Biochemist: The target is CcmA, a bactofilin-family cytoskeletal protein from Cupriavidus: MFSKKKGLSIDTLIGADAVIVGDVTFAGGLRLDGRVRGNVTGTEGKPSMLVLSEKAVIEGEVRVGHLILNGSVTGPVHAAELLELQPNARVYGEVHYAALEMHQGALVEGRLVPLAQGEPKALPNLSAPAAVAAELVEADRKDVSQPDAPEAA

The starting design is an 87-residue minibinder: MIASLFDADGNELASTRSDPDEDGNYSVTFTDDDGDPIFEVEMTKDADDPNGYSVRLQALPGKDYRFLVDHYFADGEFTLEIYILEQ

Modelled complex:
């Protein structure tokens, strides 16, 4: 019996002694403990989760669905679904996010760029934003009058 | 500029409406019940980006708080919302 619901499965591991000069493209879960000088990008049309450990360093652009960061990124960050900054996280650059969680100790220094002009699709909820966003898109335009999510899914 | 702190249930714990100084700078520090600073925000309006701000968001070390941070821009007002989440 496997318990794979608590975190996304890690399909790729880049160990702490690895140094990559160049771009990394992946799908599913990538755990990075080493260093990358280049862009790290999730494959279009597939879910992606990037986990950077405390010693991990990326110098370049990061574009993923979920980013769980406990190391350092210098460059632009796009986290399409969730950006989670753990206690040793440091981000230097522009940050675009749908939901941003910061643990104590985390630092963001750079720019927050407002969402593209136009109507927001859905505001992030305190619960599971991806599932809630799917519910909200179709059923209810009136939902904007009450921001509380019901059961905080 | 509005910066507000909420608990996980959405109850407002603190709210600051900061006027910018002459250079457009904002600074806000939130504290917990013990008086310890837990989140710092520094913001400056960028001269090169009429819709952007230079920010420094720092969740301060100490207890194992998690924060959900959201921002939006409406009616010429930049709003920053910070929610304390349970671990």
């Amino acid at each position: 019996m496997f318990s794979k619901k608590k975190g996304l499965s890690i399909d790729t591991l880049i160990g702490a002694d690895a140094v990559i000069v160049g771009d990394v493209t992946f799908a599913g879960g990538l755990r990075l403990d080493g260093r990358v000088r280049g862009n790290v990008t999730g494959t279009e049309g597939k879910p992606s989760m990037l986990v950077l450990s405390e010693k991990a360093v990326i110098e370049g652009e990061v574009r993923v669905g979920h980013l769980i960061l406990n190391g350092s990124v210098t460059g632009p960050v796009h986290a399409a679904e969730l950006l989670e900054l753990q206690p040793n996280a440091r981000v230097y650059g522009e940050v675009h996010y749908a939901a941003l969680e910061m643990h104590q100790g985390a630092l963001v220094e750079g720019r927050l760029v407002p969402l593209a002009q136009g109507e927001p699709k859905a505001l992030p909820n305190l619960s599971a934003p991806a599932a809630v966003a799917a519910e909200l898109v179709e059923a209810d335009r009136k939902d904007v009058s009450q921001p509380d999510a019901p059961e905080a899914a | 500029m509005i910066a507000s702190l909420f608990d996980a249930d959405g109850n407002e714990l603190a709210s600051t409406r900061s006027d910018p100084d002459e250079d457009g700078n904002y600074s806000v520090t939130f504290t917990d019940d013990d008086g310890d600073p837990i989140f710092e925000v520094e913001m400056t309006k960028d001269a090169d980006d009429p819709n952007g701000y230079s920010v420094r968001l720092q969740a301060l070390p100490g207890k194992d708080y998690r924060f959900l941070v959201d921002h939006y821009f409406a009616d010429g007002e930049f709003t920053l919302e910070i929610y304390i989440l349970e671990q």

Which part of the target are we discussing?

Structural biologist: Mainly the strands from Y97 to P114, which mix hydrophobic and polar residues, and the stretch beyond. All structures and binding outcomes here are computational estimates, with no measurement behind them.

Biochemist: Our template, the best design so far, begins as the starting sequence. What does L57→F + F67→M + L68→F + Y83→E do to it?

Structural biologist: These strand residues have no assignable contacts, since the starting binder cannot be placed reliably. The combination is predicted to be harmful. Placement stays uncertain, leaving the result unexplained.

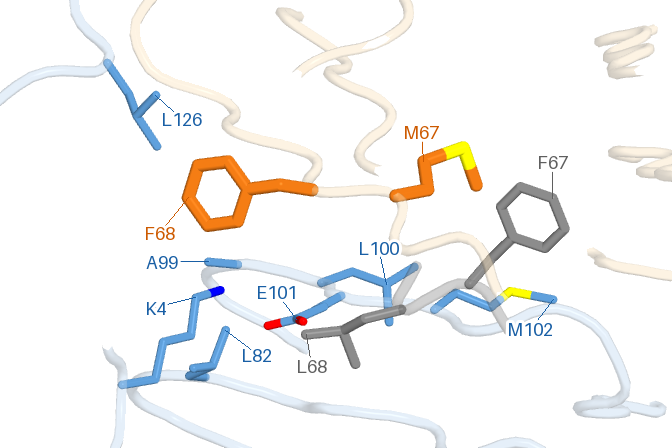
Binder L68→F + F67→M near target L100, E101 and M102, with old side chains gray, new ones orange and target residues blue. The close-ups each come from a single predicted structure, whose polar contacts are dashed; the text counts only contacts that most of the models share.

Biochemist: And D49→S + Q58→I + L60→M?

Structural biologist: Q58 is on binder strand 5 and the others are in loops, all without known partners. These substitutions are expected to hurt, and again no dependable arrangement emerges.

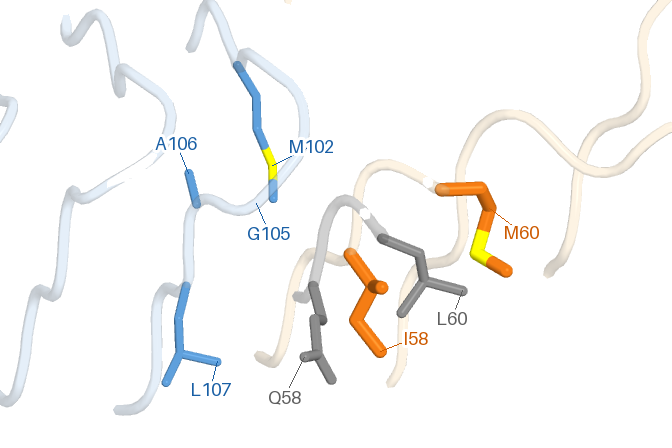
Q58→I + L60→M near target G105, A106 and L107.

Biochemist: What about I2→E?

Structural biologist: I2, on strand 1, has no established contact either. The modelled interface improves greatly, and this becomes the template. The binder now has a credible placement, yet its E2 makes no lasting target contact, so contacts don't explain the gain.

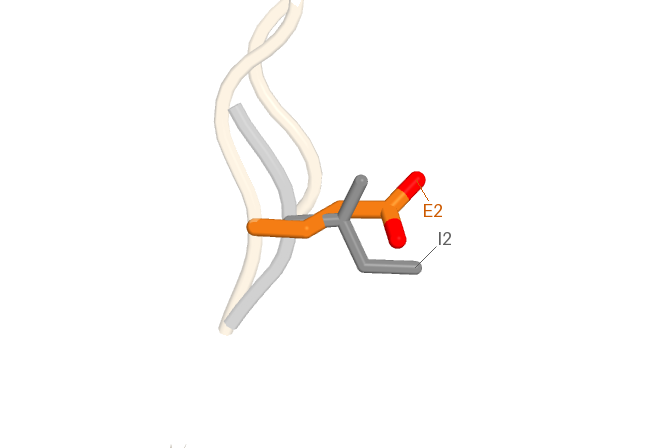
I2→E, with no target residue close enough to show.

Biochemist: How does F67→K fare?

Structural biologist: F67, on strand 6, shares a backbone hydrogen bond with target M102. Predicted affinity falls sharply, and the placement becomes unreliable. Lysine has the same backbone, so the aromatic ring may help hold this strand in position.

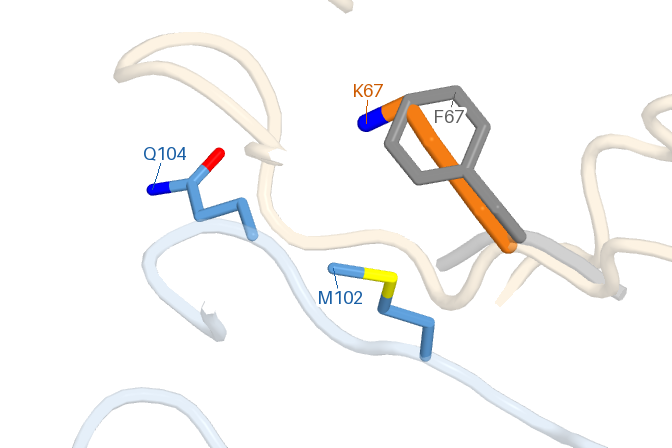
F67→K near target M102 and Q104.

Biochemist: And L57→K?

Structural biologist: L57, on strand 5, lies against target M102 and L112 and pairs with the V108 backbone. The modelled interface deteriorates. Lysine keeps the M102 and V108 contacts but loses L112. The binder shifts, its K63 gaining a hydrogen bond to target Q104 while its H71 loses side-chain contacts with target Y97 and V113. A charge probably suits this hydrophobic patch poorly.

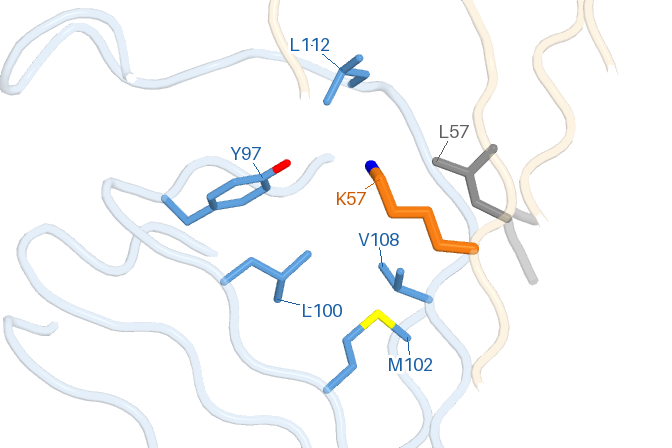
L57→K near target M102, V108 and L112.

Biochemist: What happens with H71→L?

Structural biologist: H71, on strand 6, hydrogen-bonds to target Y97 and the L112 backbone, and nestles against both, plus V113 and P114. Leucine is predicted to destabilize the complex severely. No clear placement survives, perhaps because this position needs some capacity for polar interactions.

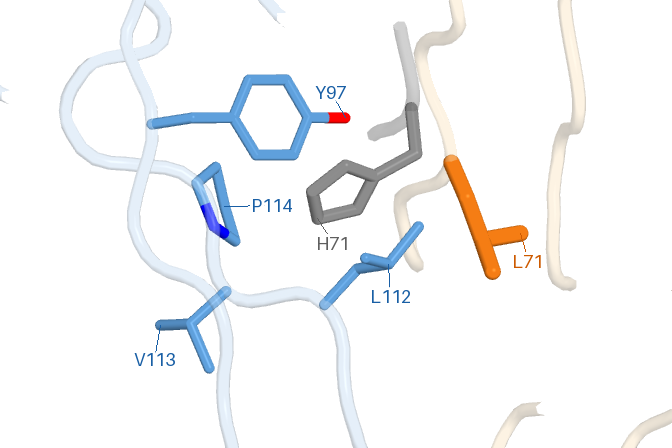
H71→L near target Y97, L112, V113 and P114.

Biochemist: Next is S54→R + V55→S + R56→K + D70→E.

Structural biologist: On strand 5, S54 grazes target G110 and R111, V55 pairs with the G110 backbone and touches L112, and R56 rests on L107. On strand 6, D70 forms a salt bridge with target K121. The set is expected to hurt badly, and the docking becomes uncertain. Losing valine, a hydrophobic strand former, is one possible cause, but nothing isolates it.

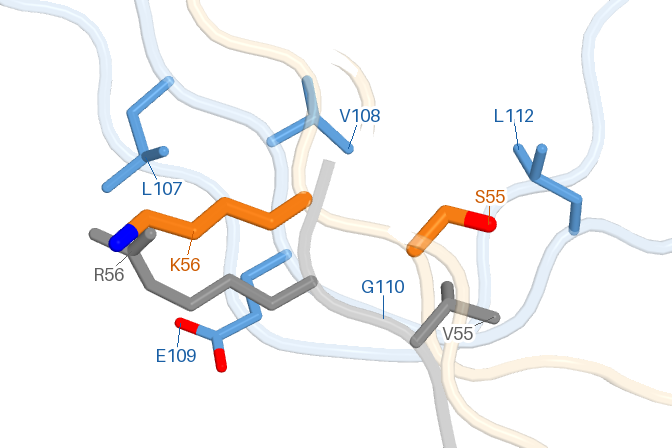
V55→S + R56→K near target L107, G110 and L112.

Biochemist: What does L57→V do?

Structural biologist: The template's leucine still spans target M102 and L112. Predicted affinity falls steeply, with no trustworthy placement. Valine is hydrophobic too, but it is shorter and branches nearer the backbone, so it may not fill the space.

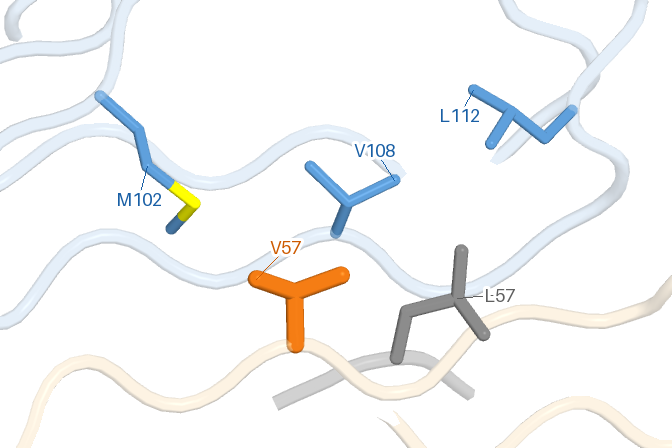
L57→V near target M102, V108 and L112.

Biochemist: And F67→Y?

Structural biologist: F67 meets the target through its backbone bond with M102. Tyrosine is predicted to stabilize the complex and joins the template. That bond persists as the binder shifts: its Y83 moves from target L123 to L126, and its L68 leaves target P124. The hydroxyl has no evident target partner, so the benefit may be indirect.

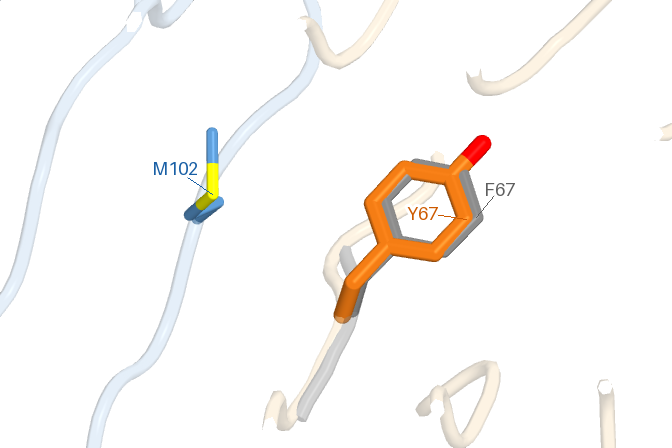
F67→Y near target M102.

Biochemist: How about M1→G + L68→F + H71→D?

Structural biologist: M1, at the binder's tip, has no regular partner. L68, on strand 6, touches target L126, while H71 hydrogen-bonds to target Y97 and leans on it and L112. The modelled interface improves, and all three carry forward. G1 remains unengaged, F68 only brushes target L100 and E101, and D71 keeps the Y97 bonds while contacting target L112 and P114. No single substitution can take the credit.

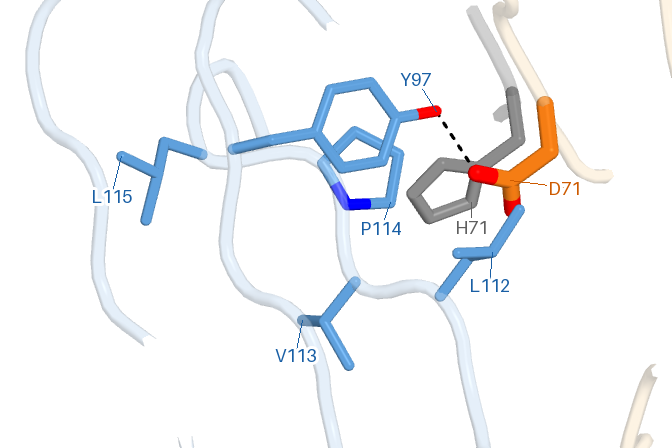
H71→D near target Y97, L112 and P114.

Biochemist: What comes of Q58→V?

Structural biologist: Q58 sits against target L107. This round is predicted to be harmful. Valine retains that contact, though the binder moves. Glutamine's length or polar amide may matter, but the contacts don't settle it.

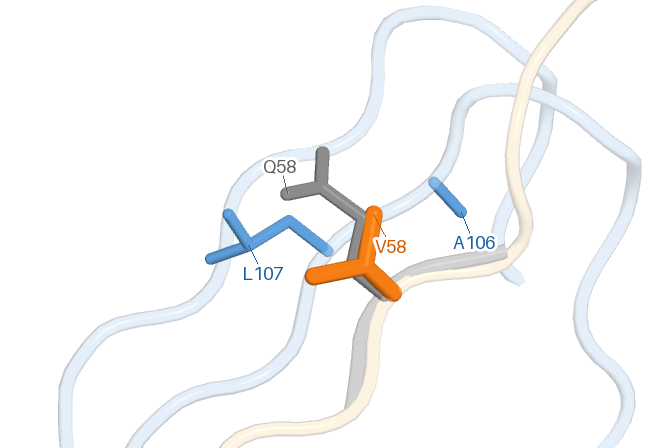
Q58→V near target A106 and L107.

Biochemist: And R56→E?

Structural biologist: R56 now lies along target L107 and E109. The modelled interface deteriorates drastically, and the binder has no convincing position. Replacing a positive side chain with a negative one beside E109 plausibly introduces repulsion.

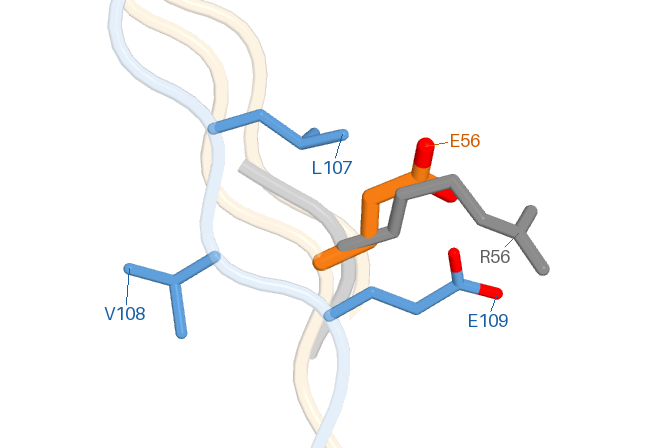
R56→E near target L107, V108 and E109.

Biochemist: What about D71→Y?

Structural biologist: D71 bonds to target Y97 through both backbone and side chain, and touches L112 and P114. Tyrosine is predicted to be harmless but no better, so the template keeps aspartate. The shifted binder retains the backbone bond and the L112 contact, suggesting that the side-chain bond to Y97 is dispensable here.

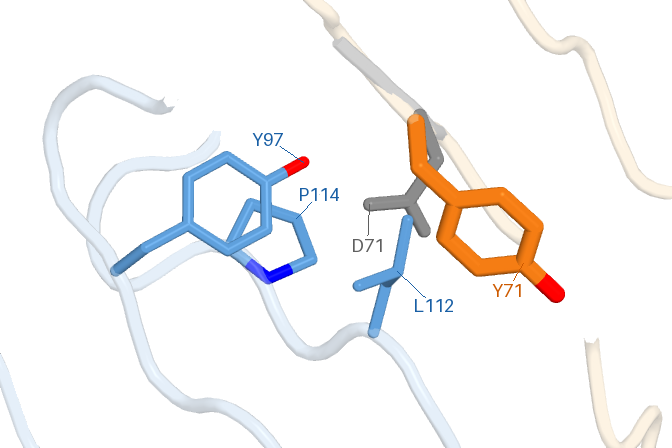
D71→Y near target Y97, L112 and P114.

Biochemist: How does L57→M compare?

Structural biologist: In this template, L57 touches target M102 and pairs with the V108 backbone. Predicted affinity falls. Methionine keeps both interactions and adds packing against target V108 and L112, so extra contact is no guarantee. Its flexible chain may cost more to order, or fit less neatly than leucine.

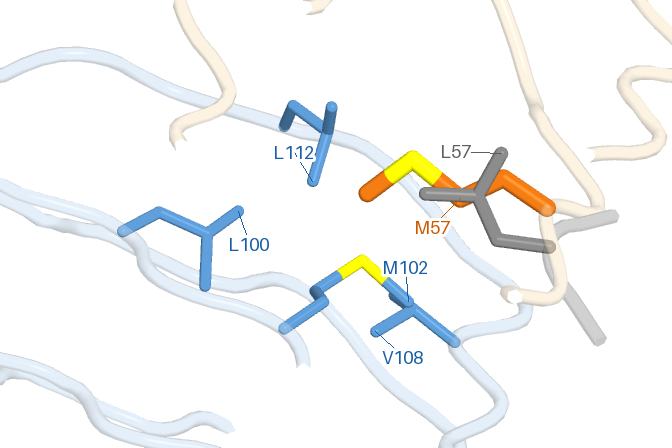
L57→M near target M102, V108 and L112.

Biochemist: Then S15→E + F68→L + D70→N + Y72→W?

Structural biologist: S15 on strand 2 and Y72 on strand 6 lack consistent target partners. F68 skims target L100 and E101, and D70 has its salt bridge to target K121. The combination is predicted to be helpful and becomes the template. W72 lies against target E119 and P120, the restored L68 meets target V132, N70 just reaches target Y97, and E15 stays unengaged. Tryptophan's broad ring may help offset the lost salt bridge, though the effects cannot be separated.

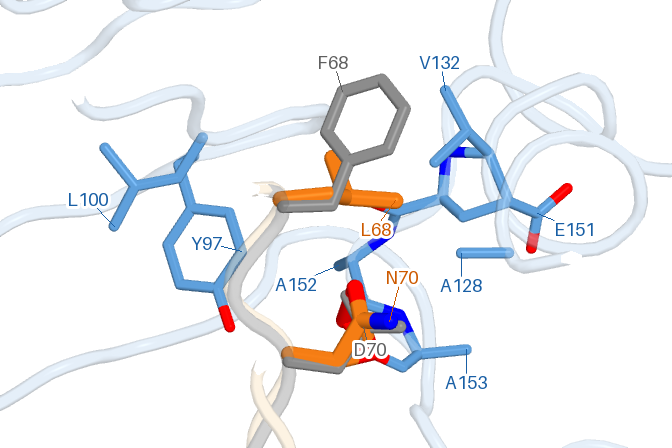
F68→L + D70→N near target Y97, L100 and V132.

Biochemist: What of A59→V + Y65→W + Y67→I?

Structural biologist: All three make backbone bonds: A59 on strand 5 with target G105 and A106, loop residue Y65 with target Q104, and Y67 with target M102. A59 also touches Q104. The trio is predicted to destabilize the complex greatly, leaving its arrangement unresolved. Added bulk might crowd the target's turn at Q104, or losing the ring at binder position 67 might be responsible.

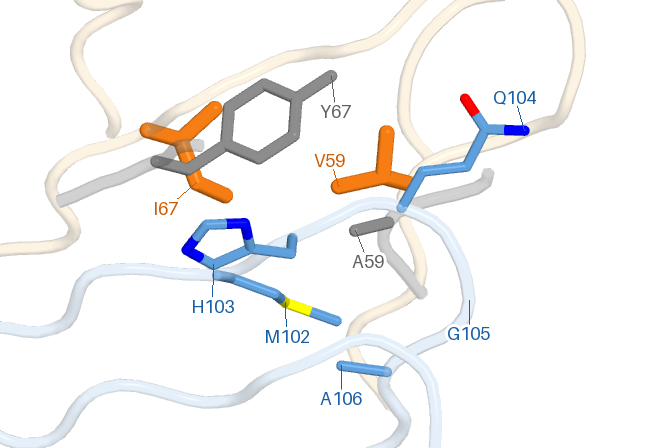
A59→V + Y67→I near target M102, Q104, G105 and A106.

Biochemist: And Y67→F + D71→H + E81→Q?

Structural biologist: Y67 pairs with target M102, D71 engages target Y97, L112 and P114, and E81 on strand 7 has no stable partner. Predicted affinity falls a long way. F67 keeps the backbone bond, Q81 stays unengaged, and H71 adds packing with target Y97 and V113 and a bond to the L112 backbone. The binder shifts, its L57 gaining packing with target V108 and its W72 losing target E119. Two earlier substitutions are undone, but the contacts don't account for so large a drop.

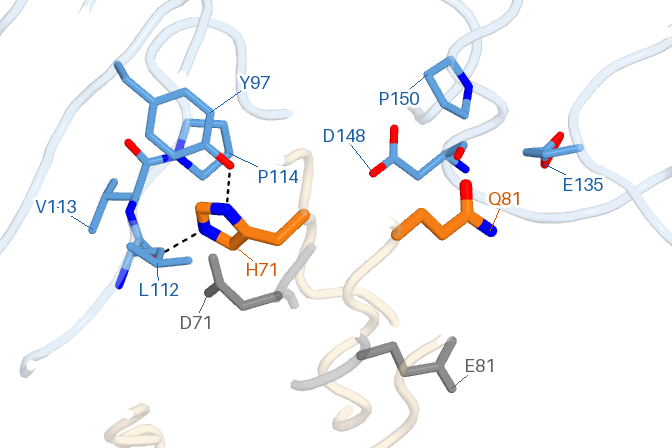
D71→H + E81→Q near target Y97, L112, V113 and P114.

Biochemist: What does L57→N + N70→M + W72→N give?

Structural biologist: L57 engages target M102 and V108, N70 lightly touches target Y97, and W72 covers target E119 and P120. This is expected to hurt severely, and the binder can no longer be placed with confidence. Exchanging two hydrophobic side chains for small polar ones is a likely cause, although methionine could contribute.

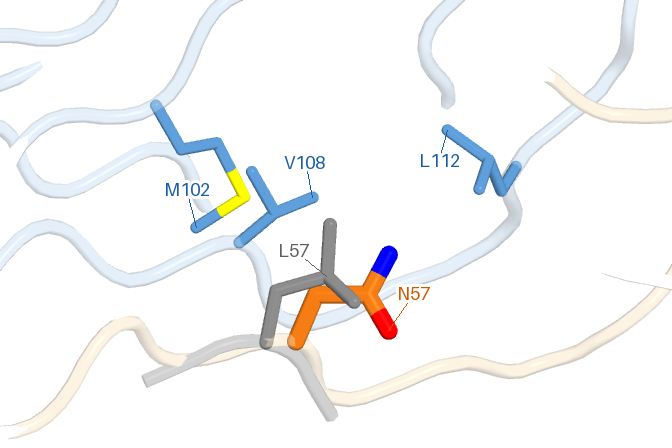
L57→N near target M102, V108 and L112.

Biochemist: Which design comes out best overall?

Structural biologist: The one carrying M1→G + I2→E + S15→E + F67→Y + D70→N + H71→D + Y72→W. Its modelled interface is confident and greatly improved over the start: GEASLFDADGNELAETRSDPDEDGNYSVTFTDDDGDPIFEVEMTKDADDPNGYSVRLQALPGKDYRYLVNDWFADGEFTLEIYILEQ

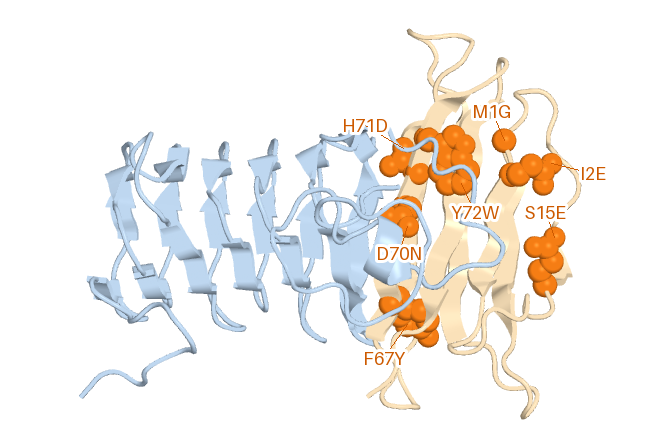
The final complex, with the target pale blue, the binder pale orange and side chains that differ from the start as orange spheres.

Biochemist: So what does this target want from a binder?

Structural biologist: The predictions favor two strands that pair with its backbone. Binder V55, L57 and A59 follow target G110 back to G105, while binder Y65, Y67 and V69 match target Q104, M102 and L100. Around them, binder D46 and D49 form salt bridges with target R111, and binder R66 with target E101.

Single substitutions support leucine at binder position 57, arginine over glutamate at 56, glutamine over valine at 58, tyrosine at 67 and, for unclear reasons, glutamate at 2. Position 71 accepts aspartate or tyrosine beside target Y97. Support for valine at 55, a small residue at 59 and tryptophan at 72 comes only from combined changes.

The predictions argue against a charged, shorter or more flexible residue at 57, lysine at 67, leucine at 71 and an acid beside target E109. They favor fit along the paired strands over simply adding contacts.